# Shaping a nanobody against a MarR-type helix-turn-helix protein

The target, an HTH marR-type domain-containing protein from unclassified Candidatus Micrarchaeota: MDNLRPLLKLKACRSILALKDVTQEWYISKLAGQSEATYVFTTCLVRKLQNLGLVECKPKGRAKIVKLTEKGMSLANSLEDMVKLTKLSANP

The starting nanobody: QVQLQESGGGLVQAGGSLRLSCVASGRLSSDTVMVWFRQAPGKERKFVAAIDDEFIEYAESVKGRFTISRDNAKNTVHLQMNSLKPEDTAVYYCHSIDTGTGLDYWGKGTQVTVSS

Predicted structure:
């Protein structure tokens, strides 16, 4: 339970769900902007997700690109399903 | 406790350069990210650049003009600011973030003024 609570915060859920879009190169400030989160929150979240094996950081020059692992994608899919269950209508 | 002290601000003409320094006193962990933010009068603080042991990130508005670097032996982070524009006028803040604990610390800021 302790590892789950921080991941259920709105900005954390937004960040994890944003990472599902594998066509984007998610550097920290871009992920923060997409998730309506601060840089501080997002960089700490990414460290936590990395420690849990849910994301990996891939170098691009001196920048790092955040990507979901296979385990992270499974979590992201579960979060997406939870979001869909709380809606009155599906969003295609 | 970490204390951060910025220096190197001042008045400069557009097209000029400044080099900011931030000296950390106190204990930093290996999980620390050092960040520069800036705040123009009446506006929110905005991300400028970040550095940790391996990686660097810049705001799009400063890419190619600003360079962040660190000197671990002196516990110091620098921001080399080239091709300065009036839009870069702000108070620049040094910020440390321990990504393991979530503890963060702010410096007092240093004024940068770019005249046209």
């Amino acid at each position: 339970m302790d590892n789950l609570r921080p991941l259920l915060k709105l900005k954390a859920c937004r960040s994890i769900l944003a990472l599902k879009d594998v066509t984007q190169e998610w550097y920290i400030s871009k992920l923060a902007g997409q998730s309506e989160a601060t840089y501080v929150f997002t960089t700490c979240l990414v460290r936590k997700l990395q420690n849990l094996g849910l994301v990996e950081c891939k170098p691009k020059g001196r920048a790092k690109i955040v990507k979901l692992t296979e385990k992270g994608m499974s979590l992201a899919n579960s979060l997406e399903d939870m979001v869909k269950l709380t809606k009155l209508s599906a969003n295609p | 406790q970490v204390q951060l002290q910025e220096s190197g601000g001042g008045l400069v003409q557009a097209g000029g350069s400044l080099r900011l320094s931030c000296v950390a006193s106190g204990r930093l962990s290996s999980d620390t990210v050092m960040v520069w933010f800036r705040q123009a009068p009446g506006k929110e603080r905005k991300f400028v650049a970040a550095i940790d042991d391996e990686f660097i990130e810049y705001a799009e508005s400063v890419k190619g003009r600003f360079t962040i670097s660190r000197d671990n032996a002196k516990n110091t982070v620098h921001l080399q600011m080239n091709s300065l524009k009036p839009e870069d006028t702000a108070v620049y803040y040094c910020h440390s973030i321990d990504t393991g604990t979530g503890l963060d610390y702010w410096g007092k800021g240093t004024q940068v003024t770019v005249s046209s």

Let's look at the site. The target offers Ile28, Ser29, Tyr39, Val40, Thr43, Cys44 and Arg47 from its helices, Pro59, Ala63 and Lys64 from its strands, and Tyr27 and Arg62 from its loops. Both chains are numbered sequentially, with no antibody numbering scheme.

Every structure and binding effect here is a computational prediction, and none comes from an experiment. In each round, a script makes substitutions in the best nanobody so far, the incumbent, and we compare the two.

## 1. Asp31Gln/Asp52Gln

We begin with Asp31Gln/Asp52Gln, which is predicted to destabilize the complex. In the incumbent, Asp31 of CDR1 forms a salt bridge with target Arg47, and Asp52 of CDR2 does the same with target Lys64. Glutamine can hydrogen bond but has no charge, and the variant finds no convincing binding pose. Lost charge pairing is the likely cause, though we can't divide the blame. Both aspartates stay.

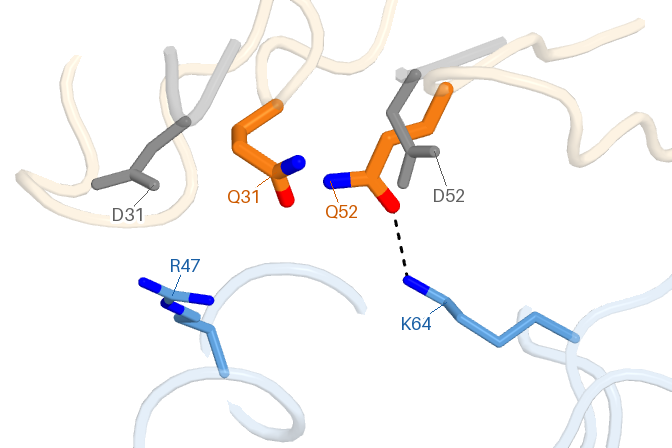
Asp31Gln and Asp52Gln are shown with old side chains in gray, new ones in orange, and target Arg47 and Lys64 in blue. Dashes in these pictures mark polar contacts in a single prediction; the discussion ignores those that don't recur across predictions.

## 2. Thr99Pro

Thr99Pro, in CDR3, is predicted to leave the stability of the complex about where it was. Threonine rests against target Thr43 and Arg47, and proline touches the same residues. Its ring seems an adequate stand-in here, but with no clear gain, the starting design remains the incumbent.

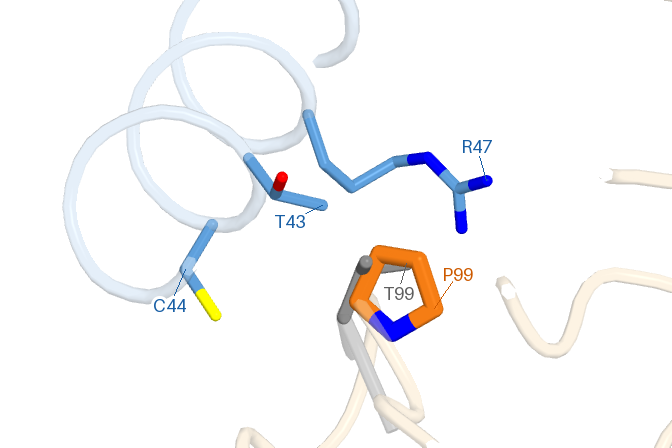
Thr99Pro is shown beside target Thr43, Cys44 and Arg47.

## 3. Glu57Ile/His95Met

Next comes Glu57Ile/His95Met, and the prediction is a strongly destabilized complex. Glu57, in CDR2, lies against target Tyr27, Ile28 and Ser29, hydrogen bonding to the backbone of the latter two and to the Ser29 side chain. His95, in CDR3, touches target Val40.

The variant can't be placed reliably and is dropped. An isoleucine side chain makes no hydrogen bonds, which may explain the loss, although the methionine could contribute.

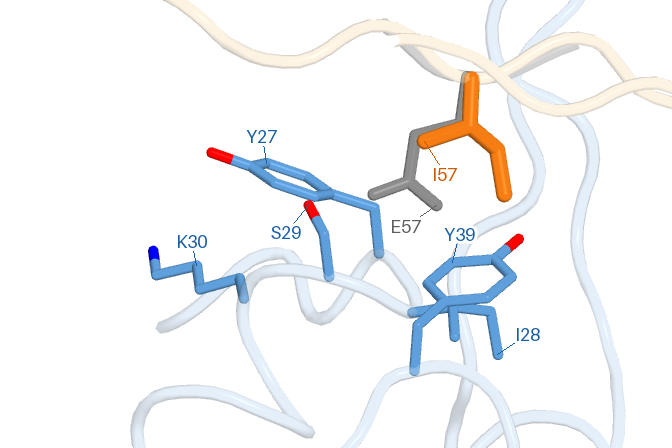
Glu57Ile is laid onto the incumbent's pose, near target Tyr27, Ile28, Ser29 and Tyr39.

## 4. His95Leu/Ile97Tyr

His95Leu/Ile97Tyr is predicted to destabilize the complex severely. These CDR3 positions face a target helix, with His95 against target Val40 and Ile97 against target Val40 and Thr43. Perhaps tyrosine is too large at 97, or leucine is the wrong shape at 95. With no dependable pose for the variant, we can't tell, and the incumbent stands.

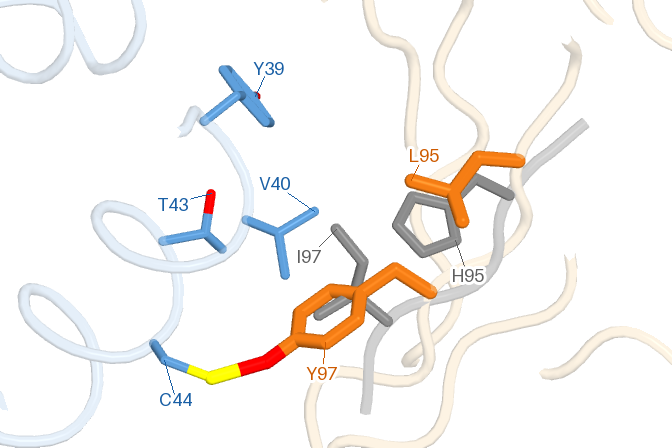
His95Leu and Ile97Tyr appear with target Tyr39, Val40, Thr43 and Cys44.

## 5. Asp52Asn/Phe55Met

With Asp52Asn/Phe55Met, both in CDR2, the complex is predicted to be greatly destabilized. Asparagine removes the charge that pairs with target Lys64. Methionine puts a flexible chain in place of a flat ring that lies against target Pro59, Arg62, Ala63 and Lys64. Either loss could matter, and no clear binding arrangement emerges. Neither substitution is kept.

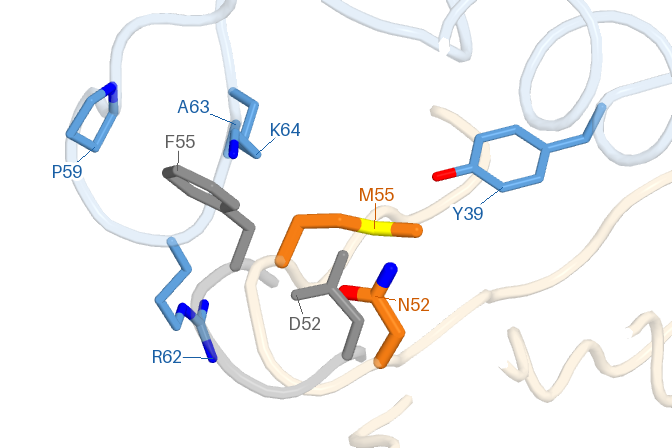
Asp52Asn and Phe55Met are drawn with target Tyr39, Pro59, Arg62, Ala63 and Lys64.

## 6. Ile56Arg/Glu57Asp

Now take Ile56Arg/Glu57Asp, which is predicted to stabilize the complex. In CDR2, the shorter Asp57 keeps the hydrogen bonds to the backbone of target Ile28 and Ser29 and to the Ser29 side chain. Its packing shifts from target Tyr27, Ile28 and Ser29 to Ser29 and Tyr39. Arg56, like the isoleucine before it, leans on target Arg62 and shares a backbone-to-backbone hydrogen bond with it, although positive charges now sit close together.

The shorter acid may simply fit better, but neither substitution is tested alone. Both go into the new incumbent.

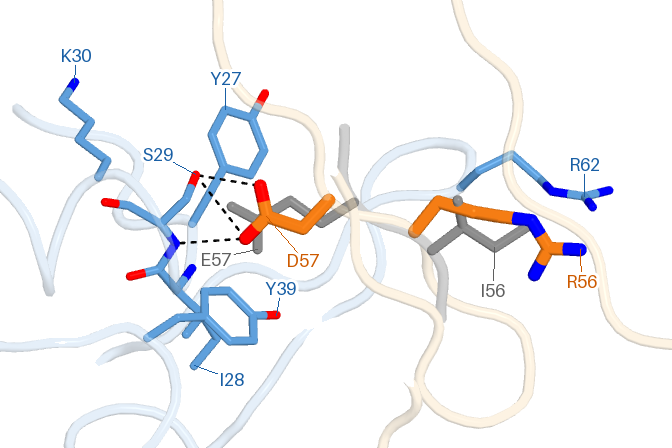
Ile56Arg and Glu57Asp are shown with target Tyr27, Ile28, Ser29, Tyr39 and Arg62.

## 7. Glu54Trp

Glu54Trp is predicted to destabilize the complex. This CDR2 glutamate only grazes target Arg62, and the tryptophan makes no lasting contact with the target at all. So the contacts don't really explain this result. Glu54 stays.

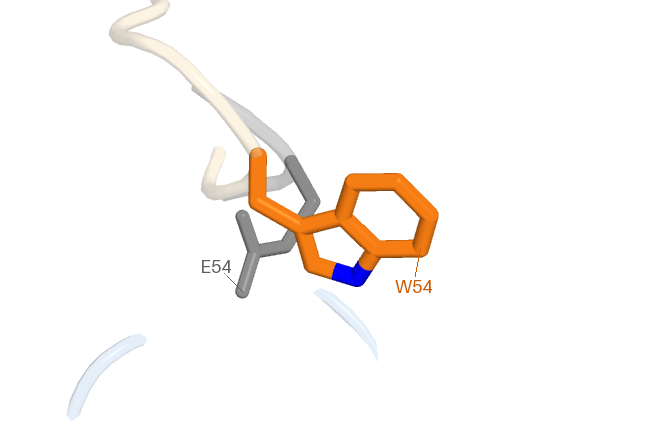
Glu54Trp is shown with no target residue near enough to be drawn.

## 8. Ile97Leu

For Ile97Leu, the predicted stability is essentially unchanged. Leucine keeps isoleucine's contacts with target Val40 and Thr43 and also reaches Cys44. Elsewhere, the binder's Asp57 picks up target Tyr27, while its Thr99 loses touch with target Thr43. The helix appears to accept either shape of this hydrophobic side chain, and the incumbent keeps Ile97.

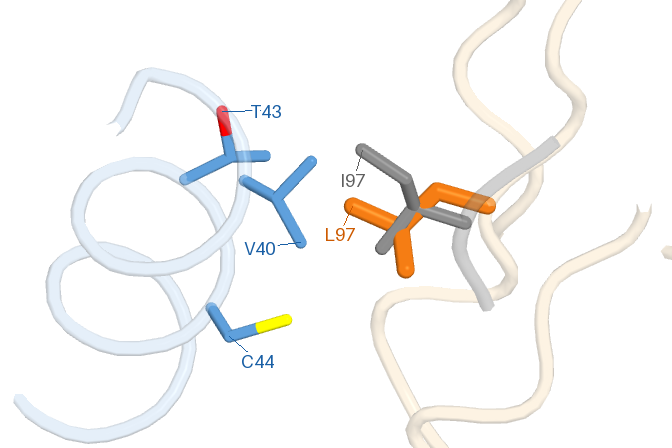
Ile97Leu appears beside target Val40, Thr43 and Cys44.

## 9. Phe55Trp

Phe55Trp, on its own, is predicted to destabilize the complex sharply. Notice that both rings lie against the same target residues, Pro59, Ala63 and Lys64, so the contacts give us no explanation. One possibility is that the larger indole sits awkwardly in a space suited to phenylalanine. We keep Phe55.

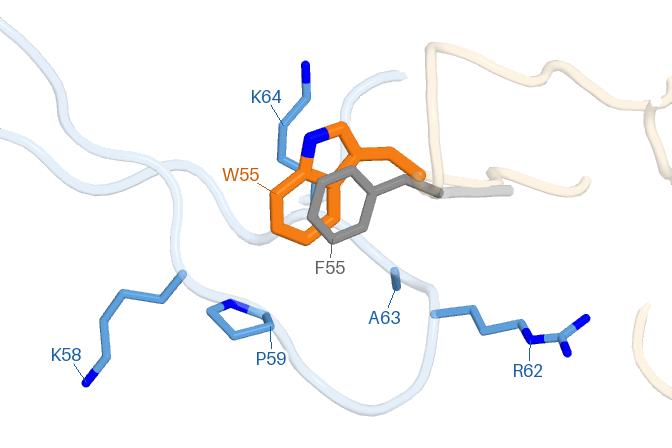
Phe55Trp is drawn with target Lys58, Pro59, Arg62, Ala63 and Lys64.

## 10. Asp52Trp

Asp52Trp brings a large predicted destabilization of the complex. The salt bridge to target Lys64 disappears, and the tryptophan settles against target Thr43 instead. Other positions feel it too. The binder's Asp57 loses its hydrogen bond to the backbone of target Ile28 and its packing against target Tyr39, and Thr99 in CDR3 loses a hydrogen bond to target Arg47. This suggests that the bulky ring shifts the wider interface. The variant is set aside.

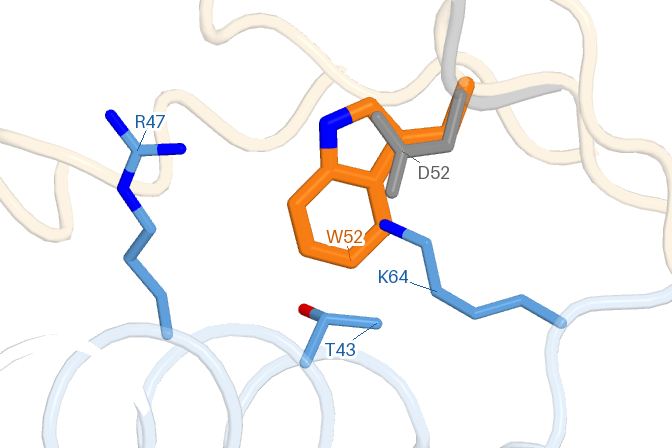
Asp52Trp is shown among target Thr43, Arg47 and Lys64.

## 11. Asp31Tyr/Asp57Asn

The pair Asp31Tyr/Asp57Asn is predicted to destabilize the complex heavily. Tyrosine can't reproduce Asp31's salt bridge with target Arg47. Asparagine keeps the size of Asp57 but loses its charge and trades an acceptor oxygen for a donor group, which may suit the backbone of target Ile28 and Ser29 poorly. There is no trustworthy pose in which to check this, and the incumbent holds.

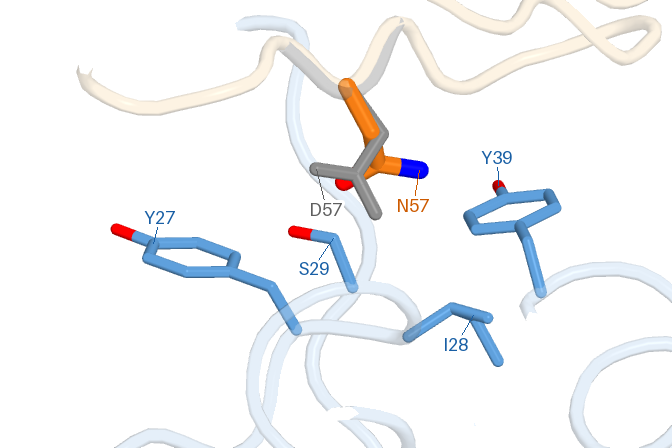
Asp57Asn is laid onto the incumbent's pose, beside target Tyr27, Ile28, Ser29 and Tyr39.

## 12. Asp57Asn/Thr99Ser

What about Asp57Asn/Thr99Ser? It too is predicted to destabilize the complex greatly, and its placement is uncertain. In the incumbent, Thr99 touches target Thr43 and Arg47 and hydrogen bonds to the arginine. Serine retains the hydroxyl but lacks the methyl group.

This round and the previous one share Asp57Asn, so suspicion falls on the lost charge beside target Ile28 and Ser29, though neither round isolates it. We keep neither substitution.

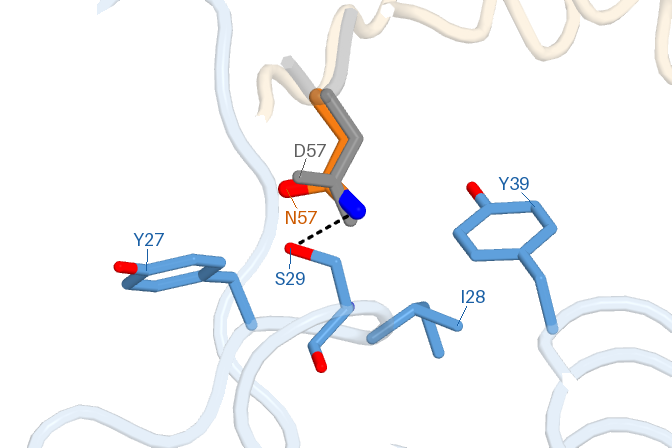
Asp57Asn appears with target Tyr27, Ile28, Ser29 and Tyr39.

## 13. Phe55Glu/Arg56Glu

Under Phe55Glu/Arg56Glu, the complex is predicted to be severely destabilized. You might expect glutamates to suit target Arg62 and Lys64, especially as one replaces the binder's like-charged Arg56. But the other removes the ring that covers target Pro59, Ala63 and Lys64, and the variant has no well-defined pose. Plausibly, opposite charge can't make up for that nonpolar packing. The incumbent is unchanged.

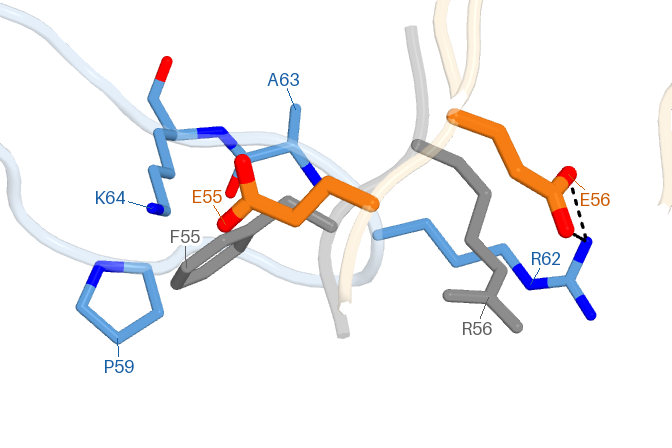
Phe55Glu and Arg56Glu are shown near target Pro59, Arg62, Ala63 and Lys64.

## 14. Asp53Arg/Thr99Pro

Asp53Arg/Thr99Pro is predicted to stabilize the complex. Position 53, in CDR2, has no consistent target contact with either side chain. Pro99 stays against target Thr43 and Arg47 but gives up threonine's hydrogen bond to Arg47. Meanwhile, the binder's Asp57 gains a hydrogen bond to target Tyr39, and its Asp31 loses packing against target Arg47.

These trades don't clearly explain the gain. Proline may stiffen CDR3, but it was neutral in round 2, so Arg53 or the changed background may matter. The pair goes forward as the new incumbent.

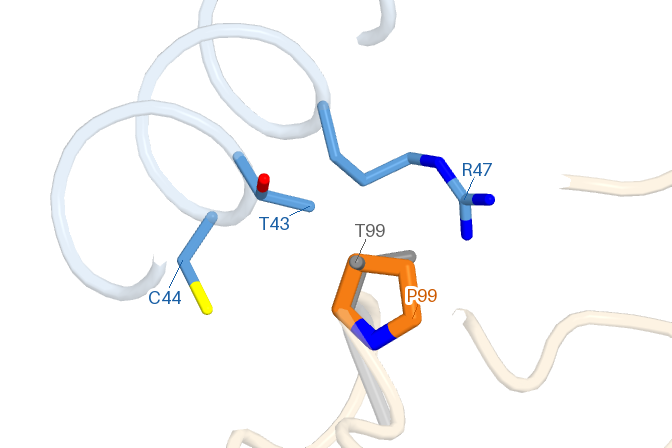
Thr99Pro is drawn with target Thr43, Cys44 and Arg47.

## 15. His95Tyr

With His95Tyr, the prediction is a stabilized complex. In this incumbent, histidine only brushes target Val40, whereas tyrosine packs against it. The binder's Ile97 and Pro99 now reach target Cys44, and its Asp31 again rests on target Arg47. In exchange, Ile97 leaves target Val40, and Asp57 loses its hydrogen bond to target Tyr39.

Here we can credit a single substitution, and the likely reason is that the longer aromatic side chain seats CDR3 better along the helix. Tyr95 joins the incumbent.

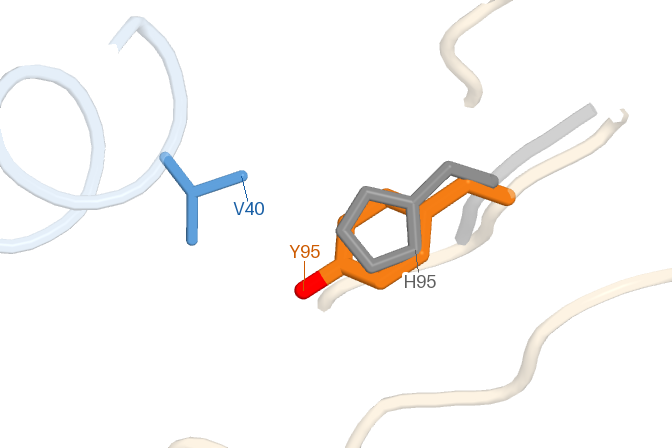
His95Tyr is shown beside target Val40.

## 16. Tyr58Thr/Ile97Val

Tyr58Thr/Ile97Val is predicted to destabilize the complex. Position 58, in CDR2, hardly reaches target Ser29 before or after. Ile97 sits against target Cys44, while the smaller valine only skims Val40 and Cys44. The binder's Val35 also loses target Tyr39, although its Phe55 gains target Arg62. Thinner packing on the helix is a reasonable explanation, but losing Tyr58 could matter as well. We discard the pair.

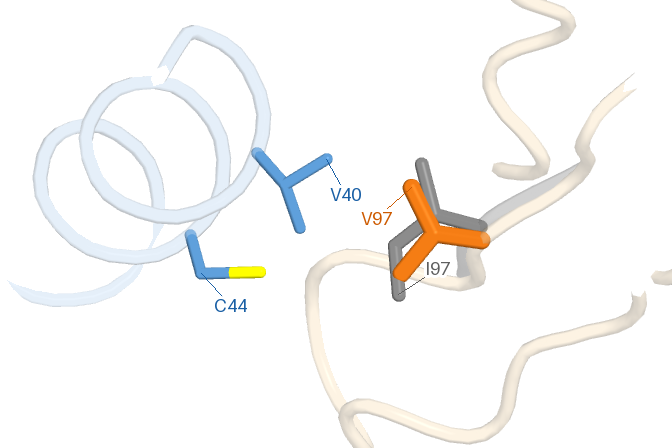
Ile97Val appears with target Val40 and Cys44.

## 17. Arg56Phe

Arg56Phe is predicted neither to stabilize nor to destabilize the complex appreciably. Phenylalanine keeps the packing and the backbone hydrogen bond with target Arg62 and removes the like-charge pairing, while the binder's Asp31 loses packing against target Arg47. Position 56 may therefore work mainly through its backbone, with some freedom in the side chain. Arg56 remains.

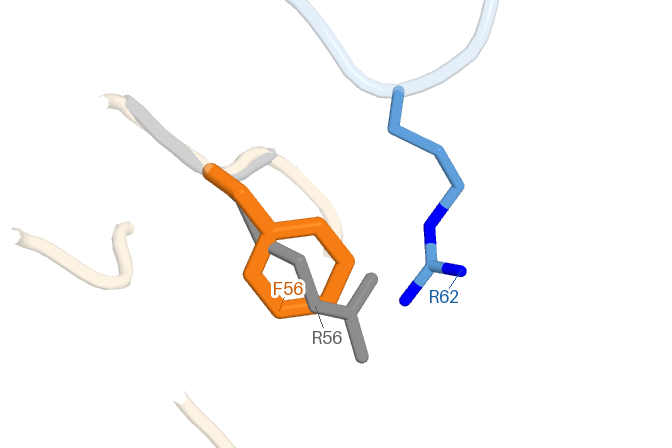
Arg56Phe is drawn next to target Arg62.

## 18. Asp52Trp/Pro99Tyr

For Asp52Trp/Pro99Tyr, the predicted destabilization is large. Tryptophan removes the acid that pairs with target Lys64, and tyrosine replaces a compact ring tucked against target Thr43, Cys44 and Arg47. No credible pose results. Asp52Trp was already very costly alone in round 10, so we learn little about Tyr99. The incumbent stays.

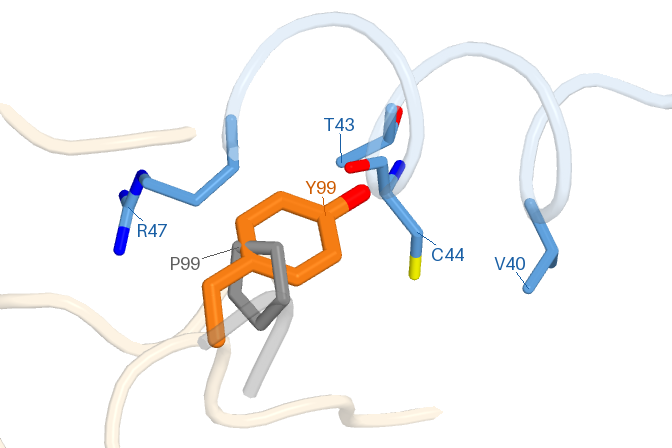
Pro99Tyr is laid onto the incumbent's pose, near target Val40, Thr43, Cys44 and Arg47.

## 19. Asp52Tyr

Asp52Tyr is predicted to destabilize the complex strongly. Tyrosine can't supply the salt bridge to target Lys64, and the variant has no settled position on the target. Both aromatics tried here cost more than the pair of glutamines did in round 1, which hints that bulk adds to the price of lost charge, though the backgrounds differ. Asp52 is retained.

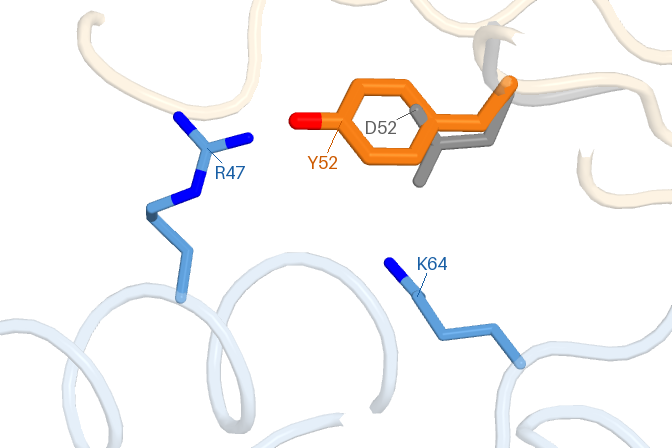
Asp52Tyr is laid onto the incumbent's pose, with target Arg47 and Lys64.

## The final design

Here is the best design overall: QVQLQESGGGLVQAGGSLRLSCVASGRLSSDTVMVWFRQAPGKERKFVAAIDREFRDYAESVKGRFTISRDNAKNTVHLQMNSLKPEDTAVYYCYSIDPGTGLDYWGKGTQVTVSS

It carries Asp53Arg/Ile56Arg/Glu57Asp/His95Tyr/Thr99Pro, collected in rounds 6, 14 and 15. Together, these substitutions are predicted to stabilize the complex greatly relative to the start, and the interface is modelled with confidence.

The binder's Val35, Phe47 and Ala50 still gather around target Tyr39, and its framework residues Glu60 and Lys63 hydrogen bond to target Tyr27. Some like charges remain close, with binder Arg53 near target Arg47 and binder Arg56 near target Arg62.

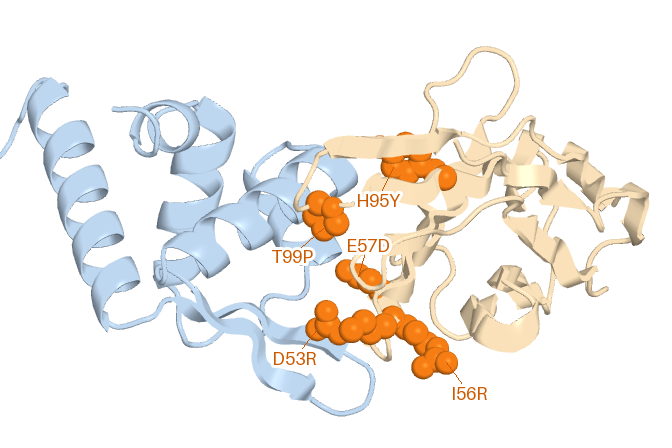
The whole final complex is shown with the target in pale blue, the binder in pale orange, and side chains that differ from the start as orange spheres.

## What this target wants from a binder

So what should you take away? In CDR2, the predictions favor a small acid at 52 to pair with target Lys64, and phenylalanine at 55 to lie against target Pro59, Ala63 and Lys64. They also favor an acid at 57 to hydrogen bond with target Ile28 and Ser29, with aspartate doing best in the company of Arg56. In CDR1, Asp31 opposite target Arg47 looks worth keeping. Remember that the evidence for 31 and 57 comes only from paired substitutions.

In CDR3, the predictions favor close packing along the target helix from Val40 to Arg47. That means tyrosine at 95, isoleucine or perhaps leucine at 97, and a compact residue such as proline or threonine at 99. Position 56 in CDR2 offers some latitude, accepting arginine or phenylalanine while its backbone bonds to target Arg62.

The predictions argue against aromatics at 52 and tryptophan at 54 or 55. They also disfavor every tested combination that removes the charge at 31, 52 or 57 or takes the ring away from 55.